The target was an RCK C-terminal domain-containing protein from Streptomyces.

Target sequence: MRIDVRVGAEADELRSLHQWLGADREIRRSSSLALQEQPPEPGHMGGLLDVIQLVTDNGWSAASFVVALAAWKRTRPQDPRIEIRRGDTVIVLTQGSDAEIERVIRALETSTEDEAPGT

Starting minibinder sequence: GPRKLLKEIKEEDKGNTYIFRFYEDLVKATAYYKDGSRPRLLIFPSYEDMTDEEIVKYAIDHFEN

This is the structural model for those sequences.
């Protein structure tokens, strides 16, 4: 399974998150991490949006992943929003509250089975 | 179990159609592209710190950039 993670245009924030996830034992055991540069968006000059790509195996845990993201977010003074892409669905982590974390976990666990847009 | 829909907002921009479904706990934004590309979904699992206008702007910027 492939998951992409973004934290906006700040390259330093994405590199920080990449190191954080790479230091997490559970994530390292269950996934491969790559920091990918994206070409500039159409109509933008010089803007590069980096993405952390995760390729996961059968031992992967959505709970461990979302908890690690929320923990990293709490260390950041800017409290950045995190975008998590799985297939055609992107989930926006804004607050990092326990209730939001649970809803993000559930959305990640069901995104491949419930792909019908607009229901 | 099914979520309770509180309201729905429809926006159009650059020929695309965006449907925002506000539920009790989250918002689902769906993009339907004029070129017939596969629809995309953006989920806000928490939106208490965002106005409707902020959610709409964020989602359209996300889908178009």
């Amino acid at each position: 399974m492939r998951i992409d993670v973004r934290v906006g245009a700040e390259a330093d924030e994405l590199r920080s998150l990449h190191q954080w996830l790479g230091a997490d034992r559970e994530i390292r055991r269950s996934s491969s991490l790559a920091l990918q540069e994206q070409p500039p968006e159409p109509g933008h000059m010089g803007g590069l949006l980096d993405v952390i790509q995760l390729v996961t195996d059968n031992g992967w845990s959505a709970a461990s992943f979302v908890v690690a993201l929320a923990a990293w977010k709490r260390t950041r003074p800017q409290d950045p929003r995190i975008e998590i892409r799985r297939g055609d669905t992107v989930i926006v982590l804004t607050q990092g509250s326990d209730a939001e974390i649970e809803r993000v976990i559930r959305a990640l666990e069901t995104s491949t089975e419930d792909e019908a847009p607009g229901t | 179990g099914p979520r309770k829909l509180l309201k729905e907002i429809k926006e159009e921009d650059k020929g695309n159609t965006y449907i925002f479904r506000f539920y009790e706990d989250l918002v689902k934004a769906t993009a339907y592209y004029k070129d017939g590309s596969r629809p995309r979904l953006l989920i806000f699992p928490s939106y208490e710190d965002m106005t409707d206008e902020e959610i709409v702007k964020y989602a359209i910027d996300h889908f178009e950039n």

Every structure and every change in binding described here was predicted by computation, and none was measured.

## Candidate 1: Tyr32→Met

The Tyr32→Met swap was predicted to worsen binding, so the starting sequence remained the working design. Position 32 lay in the binder's third strand, where neither side chain kept in touch with the target. Elsewhere, binder Asp25 gained a salt bridge to target Arg103. The contacts did not explain the decline, though the tyrosine may have supported the binder's own fold.

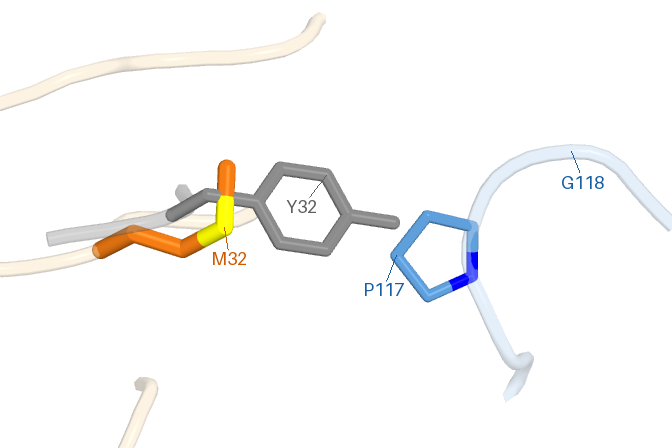
Tyr32→Met beside target Pro117 and Gly118, with the old side chain in gray, the new one in orange and target residues in blue. These views use one predicted model apiece and draw its polar contacts as dashes; only those that persist from model to model count as bonds in the text.

## Candidate 2: Asn65→Gln

The Asn65→Gln variant brought no predicted gain or loss and was set aside. At the binder's C-terminus, asparagine had only grazed target Glu41 and His44. The longer glutamine reached target Arg6 with a hydrogen bond, but a bond at a chain end may be worth little, since it restrains a mobile residue and competes with water.

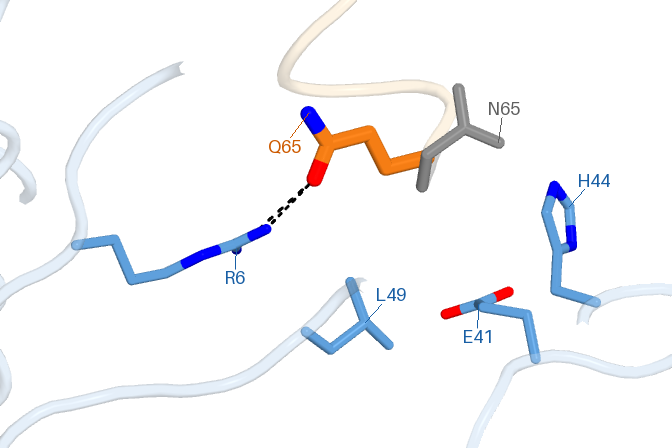
Asn65→Gln with target Arg6, Glu41, His44 and Leu49.

## Candidate 3: Asp49→Thr and His62→Lys

With Asp49→Thr and His62→Lys together, the binder was predicted to bind better, and both swaps entered the working design. In a binder loop, Asp49 had merely brushed target Thr94 and Gln95, whereas threonine settled against Gln95.

On the binder's helix, His62 had hydrogen-bonded to target Glu83 and leaned on Val90. Lysine formed a salt bridge with Glu83 and a backbone hydrogen bond with target Met45, although it came near the positive charge of target Arg6. Binder Asp25 also gained a salt bridge to target Arg103. Pairing lysine with an acid was a plausible source of the gain, but this candidate could not separate the swaps.

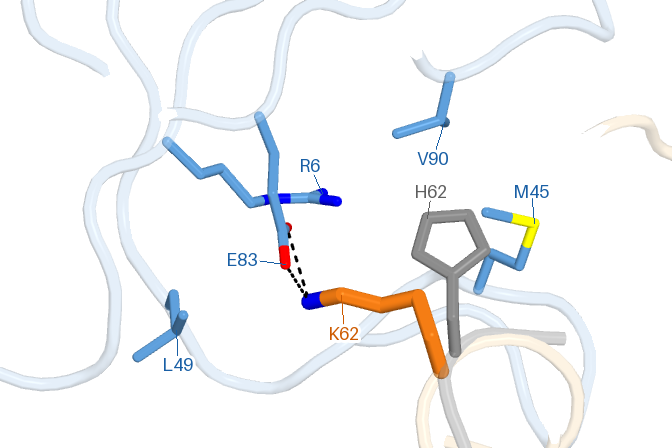
His62→Lys with target Arg6, Met45, Leu49, Glu83 and Val90.

## Candidate 4: Lys62→Tyr

The Lys62→Tyr swap weakened predicted binding, so lysine stayed. Tyrosine lay against target Glu83 and Val90 but gave up the salt bridge and the backbone bond to Met45. Binder Arg40 also lost its packing against target Asp88, and binder Glu48 its hydrogen bond to target Gln95. A neutral ring seemed a poor substitute for a charge opposite Glu83.

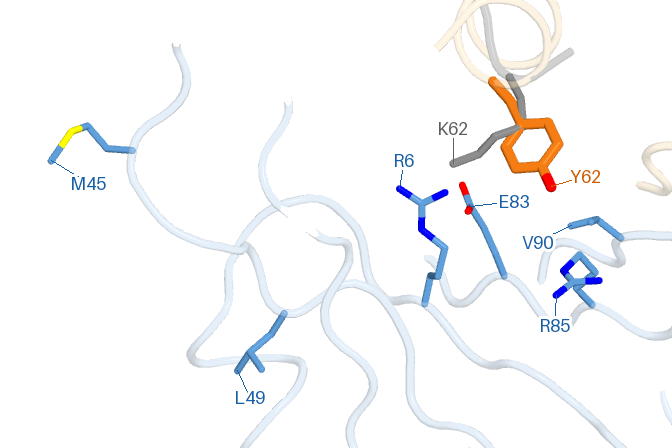
Lys62→Tyr with target Arg6, Met45, Glu83 and Val90.

## Candidate 5: Ser46→Lys

The Ser46→Lys variant was dropped, with far worse predicted binding. From its binder loop, serine had hydrogen-bonded to target Gln95, made a backbone hydrogen bond to Thr94 and rested against Glu100. The variant could not be placed reliably on the target, so its contacts were unknown. Lysine may have been too long for this spot, or repelled by nearby target Arg103.

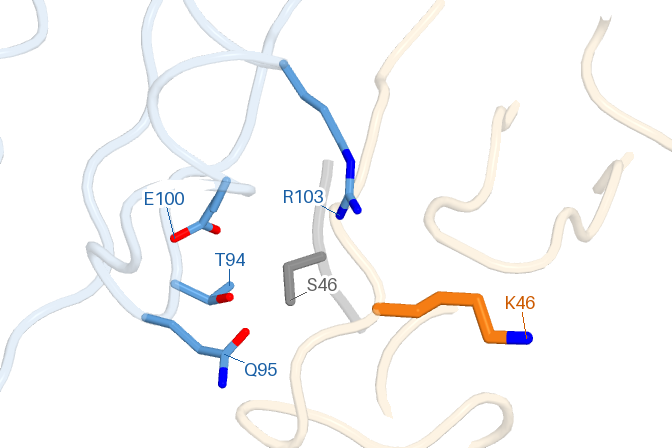
Ser46→Lys, overlaid on the earlier design's pose, with target Thr94, Gln95, Glu100 and Arg103.

## Candidate 6: Leu41→Asn

For the Leu41→Asn variant, the modelled interface bound better, and the swap was carried forward. Position 41 belonged to the binder's fourth strand, where its backbone paired with those of target Asp88 and Val90. Asparagine preserved that pairing and the contact with target Thr89, while adding a hydrogen bond to that threonine. An amide probably suited this hydroxyl-bearing neighbor better than leucine's hydrocarbon did. The gain came despite lost contacts from binder Pro39 to target Pro117 and from binder Glu48 to target Gln95.

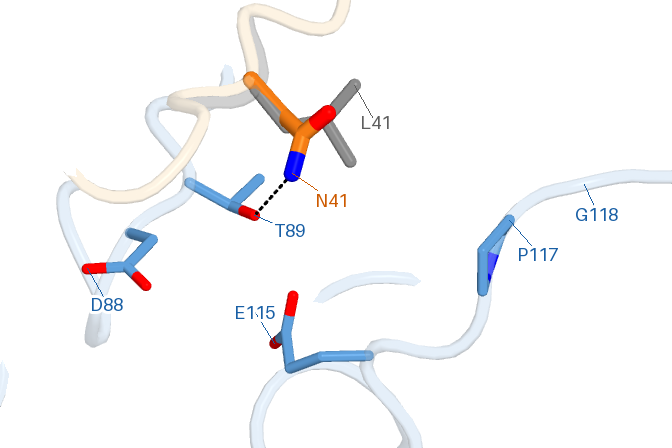
Leu41→Asn with target Asp88, Thr89, Glu115, Pro117 and Gly118.

## Candidate 7: Lys62→His

The Lys62→His swap, a return to the starting residue, worsened predicted binding and was not kept. Histidine touched target Val90 but lost the salt bridge to Glu83. The binder also shifted, and its Arg40 and Phe63 came away from target Met45. Because binder Thr49 was still present, this comparison supported a contribution from lysine itself in candidate 3, while leaving the threonine's value open.

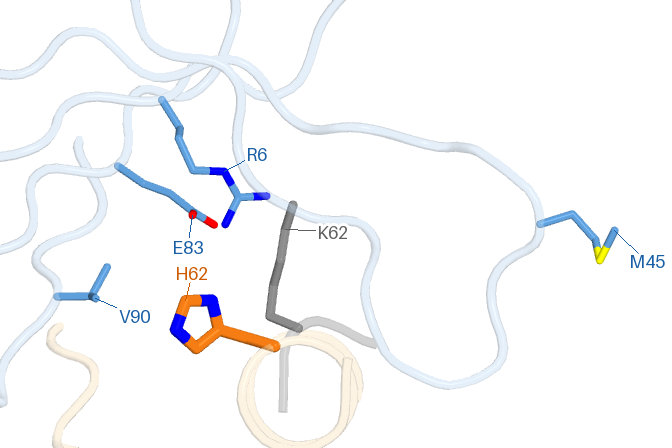
Lys62→His with target Arg6, Met45, Glu83 and Val90.

## Candidate 8: Asp25→Gly

The Asp25→Gly variant was discarded as a weaker binder in the prediction. In a binder loop, aspartate had engaged target Arg103 through packing, a salt bridge and a backbone hydrogen bond. With glycine, only the backbone bond survived. The missing side chain probably accounted for the loss, though glycine may also have loosened the loop.

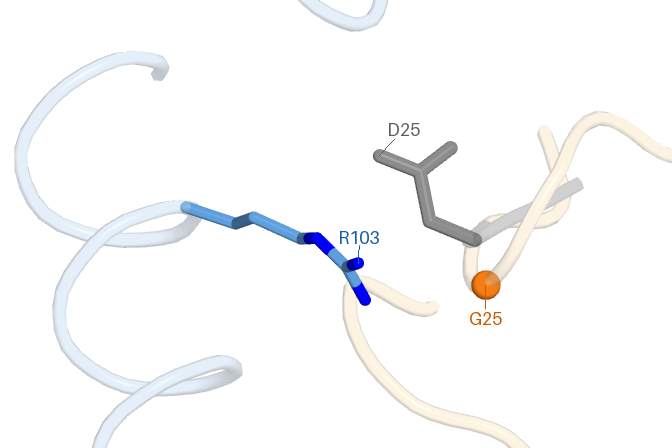
Asp25→Gly with target Arg103.

## Candidate 9: Phe63→Val

For the Phe63→Val variant, computed binding was far worse, and phenylalanine stayed. From the binder's helix, it had nestled against target Met45 while its backbone bonded to that of target His44. Valine maintained neither contact, and binder Leu42 also lost its hold on target Val90 and Val92. Shorter and less suited to a helix, valine may have both missed the target loop and unsettled the binder's strand.

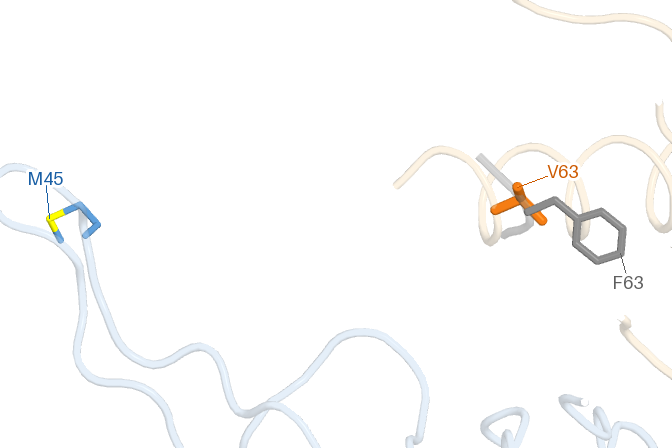
Phe63→Val with target Met45.

## Candidate 10: Ser46→Asp

The Ser46→Asp swap left predicted binding about where it was, so serine was retained. Aspartate exchanged the hydrogen bond to target Gln95 for packing against it and made a backbone hydrogen bond to Thr94, but it put a negative charge beside target Glu100. These effects may have cancelled. Attraction to Glu100 alone would have favored lysine over aspartate, so compact size looked like the better guide here.

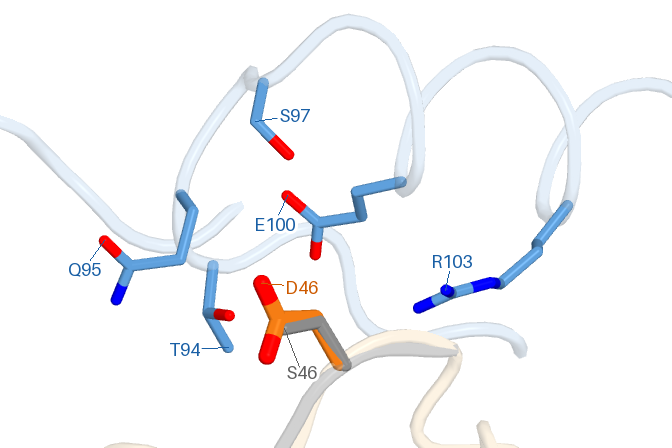
Ser46→Asp with target Thr94, Gln95, Ser97, Glu100 and Arg103.

## Candidate 11: Lys62→Met and Phe63→Val

The variant combining Lys62→Met and Phe63→Val was rejected, with a large fall in predicted binding. Methionine touched target Glu83 and Val90 but could form no salt bridge, and valine again lost target His44 and Met45. The binder moved, its Tyr33 leaving His44 and its Arg40 losing packing against target Met45 and Asp88 while nearing the like charge of target Arg85. Since Phe63→Val alone had been very costly, methionine's share was unclear.

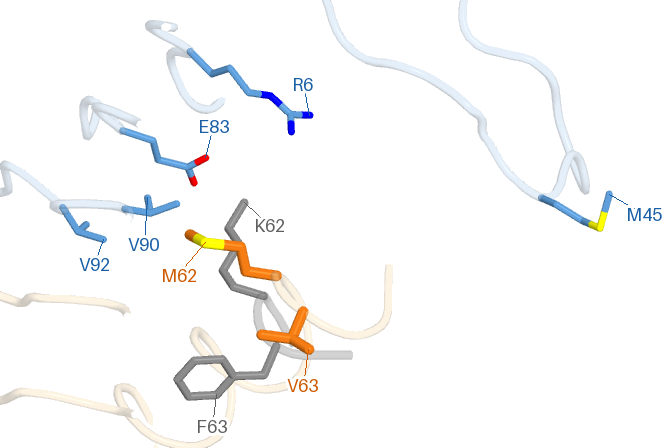
Lys62→Met and Phe63→Val with target Arg6, Met45, Glu83, Val90 and Val92.

## Candidate 12: Pro45→Ala and Lys62→Phe

With Pro45→Ala and Lys62→Phe, the modelled interface bound much as before, and the pair was not adopted. Just past the binder's fourth strand, alanine gave up proline's packing against target Ile91, Arg103 and Val104, but gained a backbone bond to Val92 and contact with Glu100. On the helix, phenylalanine lay against target Glu83 and Val90 without a salt bridge. Binder Asp25, Tyr33 and Arg40 also lost interactions. The swaps could have been individually neutral, or one could have offset the other.

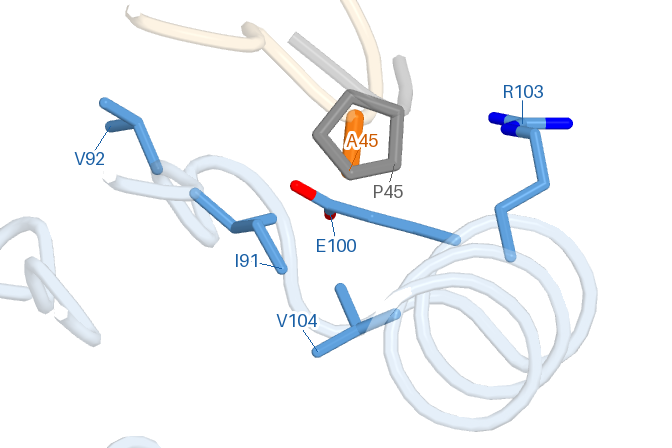
Pro45→Ala with target Ile91, Val92, Glu100, Arg103 and Val104.

## Candidate 13: Phe44→Ala

The Phe44→Ala swap sharply reduced predicted binding and was left behind. In the binder's fourth strand, phenylalanine had rested on target Val92, whereas alanine made no lasting contact. Binder Leu42 also slipped off target Val90, and a new salt bridge from binder Glu48 to target Arg103 did not compensate. Removing the ring may have left a hollow in the hydrophobic packing around the paired strands.

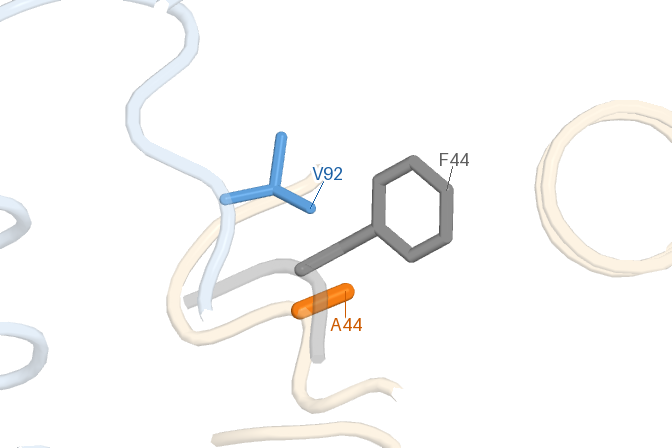
Phe44→Ala with target Val92.

## Candidate 14: Ile43→Val

The Ile43→Val variant came out about even in predicted binding, and isoleucine stayed. Valine lost the side-chain contact with target Thr89 but still touched Ile91 and kept the backbone bonds to Val90 and Val92. Both residues are beta-branched and favor strands, so preserving the pairing probably mattered more than isoleucine's extra carbon.

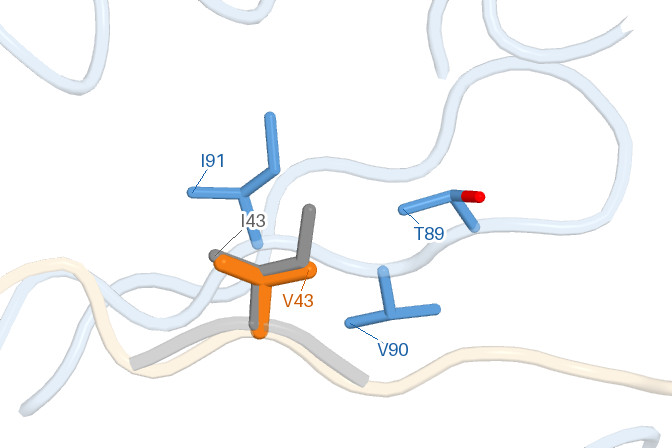
Ile43→Val with target Thr89, Val90 and Ile91.

## Candidate 15: Pro45→Ala

For Pro45→Ala alone, binding was predicted to improve, and the swap joined the working design. Proline has no backbone NH to donate. Alanine does, which likely explained its new hydrogen bond to the backbone of target Val92, extending the strand pairing. It also touched target Glu100 and kept the backbone bond to Arg103.

These gains apparently outweighed the loss of proline's packing, of the contact between binder Leu42 and target Val90, and of the salt bridges from binder Asp25 and Arg40 to target Arg103 and Asp88, respectively. In hindsight, Lys62→Phe had probably masked this benefit in candidate 12.

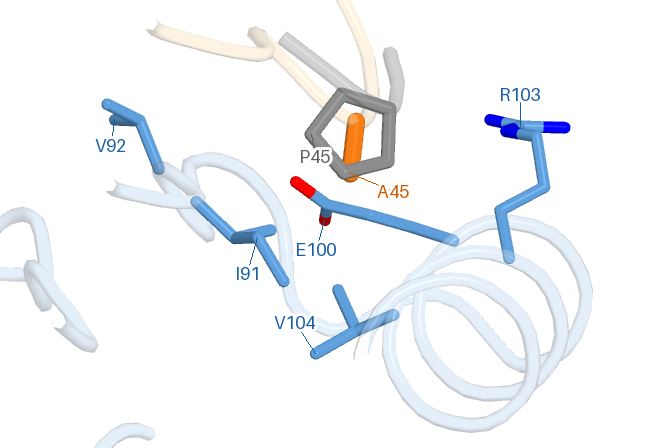
Pro45→Ala with target Ile91, Val92, Glu100, Arg103 and Val104.

## Candidate 16: Tyr58→His and Lys62→Glu

Together, Tyr58→His and Lys62→Glu made predicted binding far worse, and neither was kept. On the binder's helix, Tyr58 had lain against target Arg81 and hydrogen-bonded to Glu83, the same acid that binder Lys62 paired with. No dependable arrangement of the new complex emerged. Repulsion between the new glutamate and target Glu83 was a reasonable suspect, but it could not be separated from the loss of tyrosine.

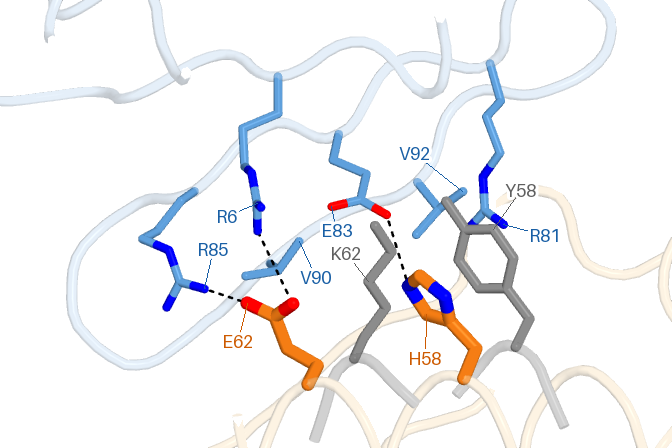
Tyr58→His and Lys62→Glu with target Arg6, Arg81, Glu83 and Arg85.

## Candidate 17: Phe44→Ile

The Phe44→Ile variant was dropped, as it was expected to bind far worse. In the working design, phenylalanine now only skimmed target Val92. Isoleucine made fuller contact there, and binder Leu42 regained target Val90. However, binder Ala45 left target Glu100, binder Tyr58 left target Arg81, and binder Phe63 lost its backbone bond to target His44. Taken with the alanine result, this suggested that the ring mattered mainly for holding the binder's surface in shape.

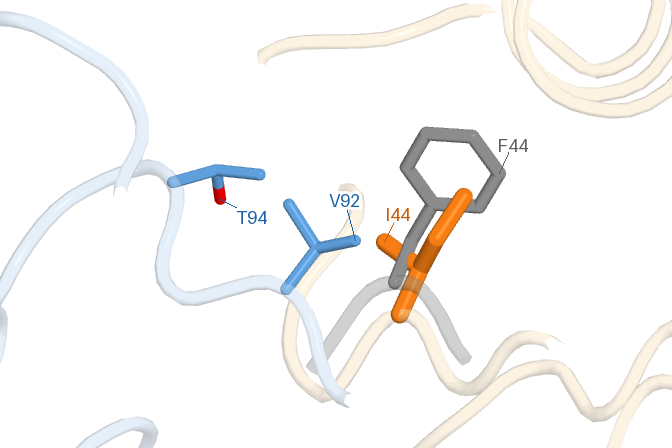
Phe44→Ile with target Val92 and Thr94.

## Candidate 18: Asp35→Asn

For the Asp35→Asn variant, predicted binding was essentially unchanged, and aspartate remained. In a binder loop, Asp35 had hydrogen-bonded to target His44, while asparagine found no steady partner. Binder Tyr33 and Phe63 also lost their contacts with target His44 and Met45. The contacts did not explain why these losses cost so little, and they cautioned against blaming the Phe63→Val result on that target loop alone.

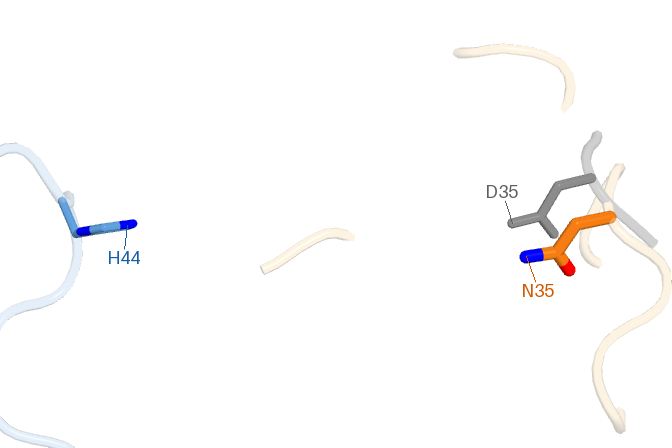
Asp35→Asn with target His44.

## The final design

The best design was candidate 15, carrying Leu41→Asn, Pro45→Ala, Asp49→Thr and His62→Lys. It was predicted to bind far better than the starting design, and its interface was modelled with confidence.

Final sequence: GPRKLLKEIKEEDKGNTYIFRFYEDLVKATAYYKDGSRPRNLIFASYETMTDEEIVKYAIDKFEN

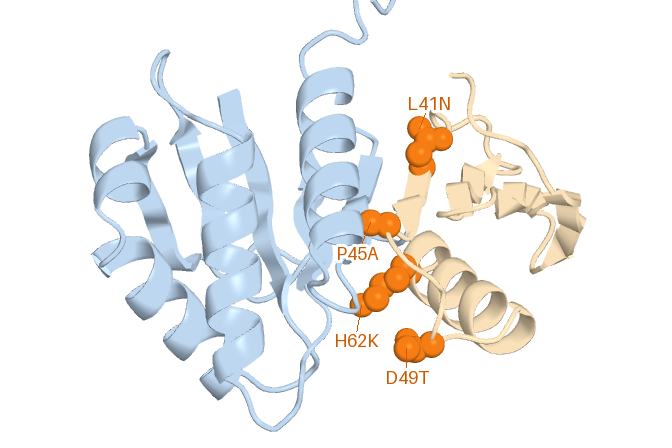
The whole final complex, with the target in pale blue, the binder in pale orange and side chains that differ from the start as orange spheres.

## What this target wants from a binder

The predictions favored a binder strand whose positions 41, 43 and 45 paired with the backbone of target Asp88, Val90 and Val92. Asparagine did better than leucine at 41, although its hydrogen bond to target Thr89 did not persist in the final model. Isoleucine or valine served at 43, and alanine, with its free backbone NH, surpassed proline at 45.

Around that strand, the predictions favored a positive lysine at binder position 62 facing target Glu83, with binder Tyr58 bonding to the same acid, though the tyrosine was never tested alone. They also favored aromatic rings at binder positions 44 and 63, a compact polar residue at 46 near target Gln95 and Glu100, and aspartate over glycine at binder position 25, against target Arg103.

The swaps to avoid, by these predictions, were smaller aliphatic residues at binder positions 44 and 63, lysine at 46, methionine at 32, and neutral or probably acidic residues at 62. An added contact did not by itself ensure better predicted binding, and residues with little direct hold on the target could still be costly to replace.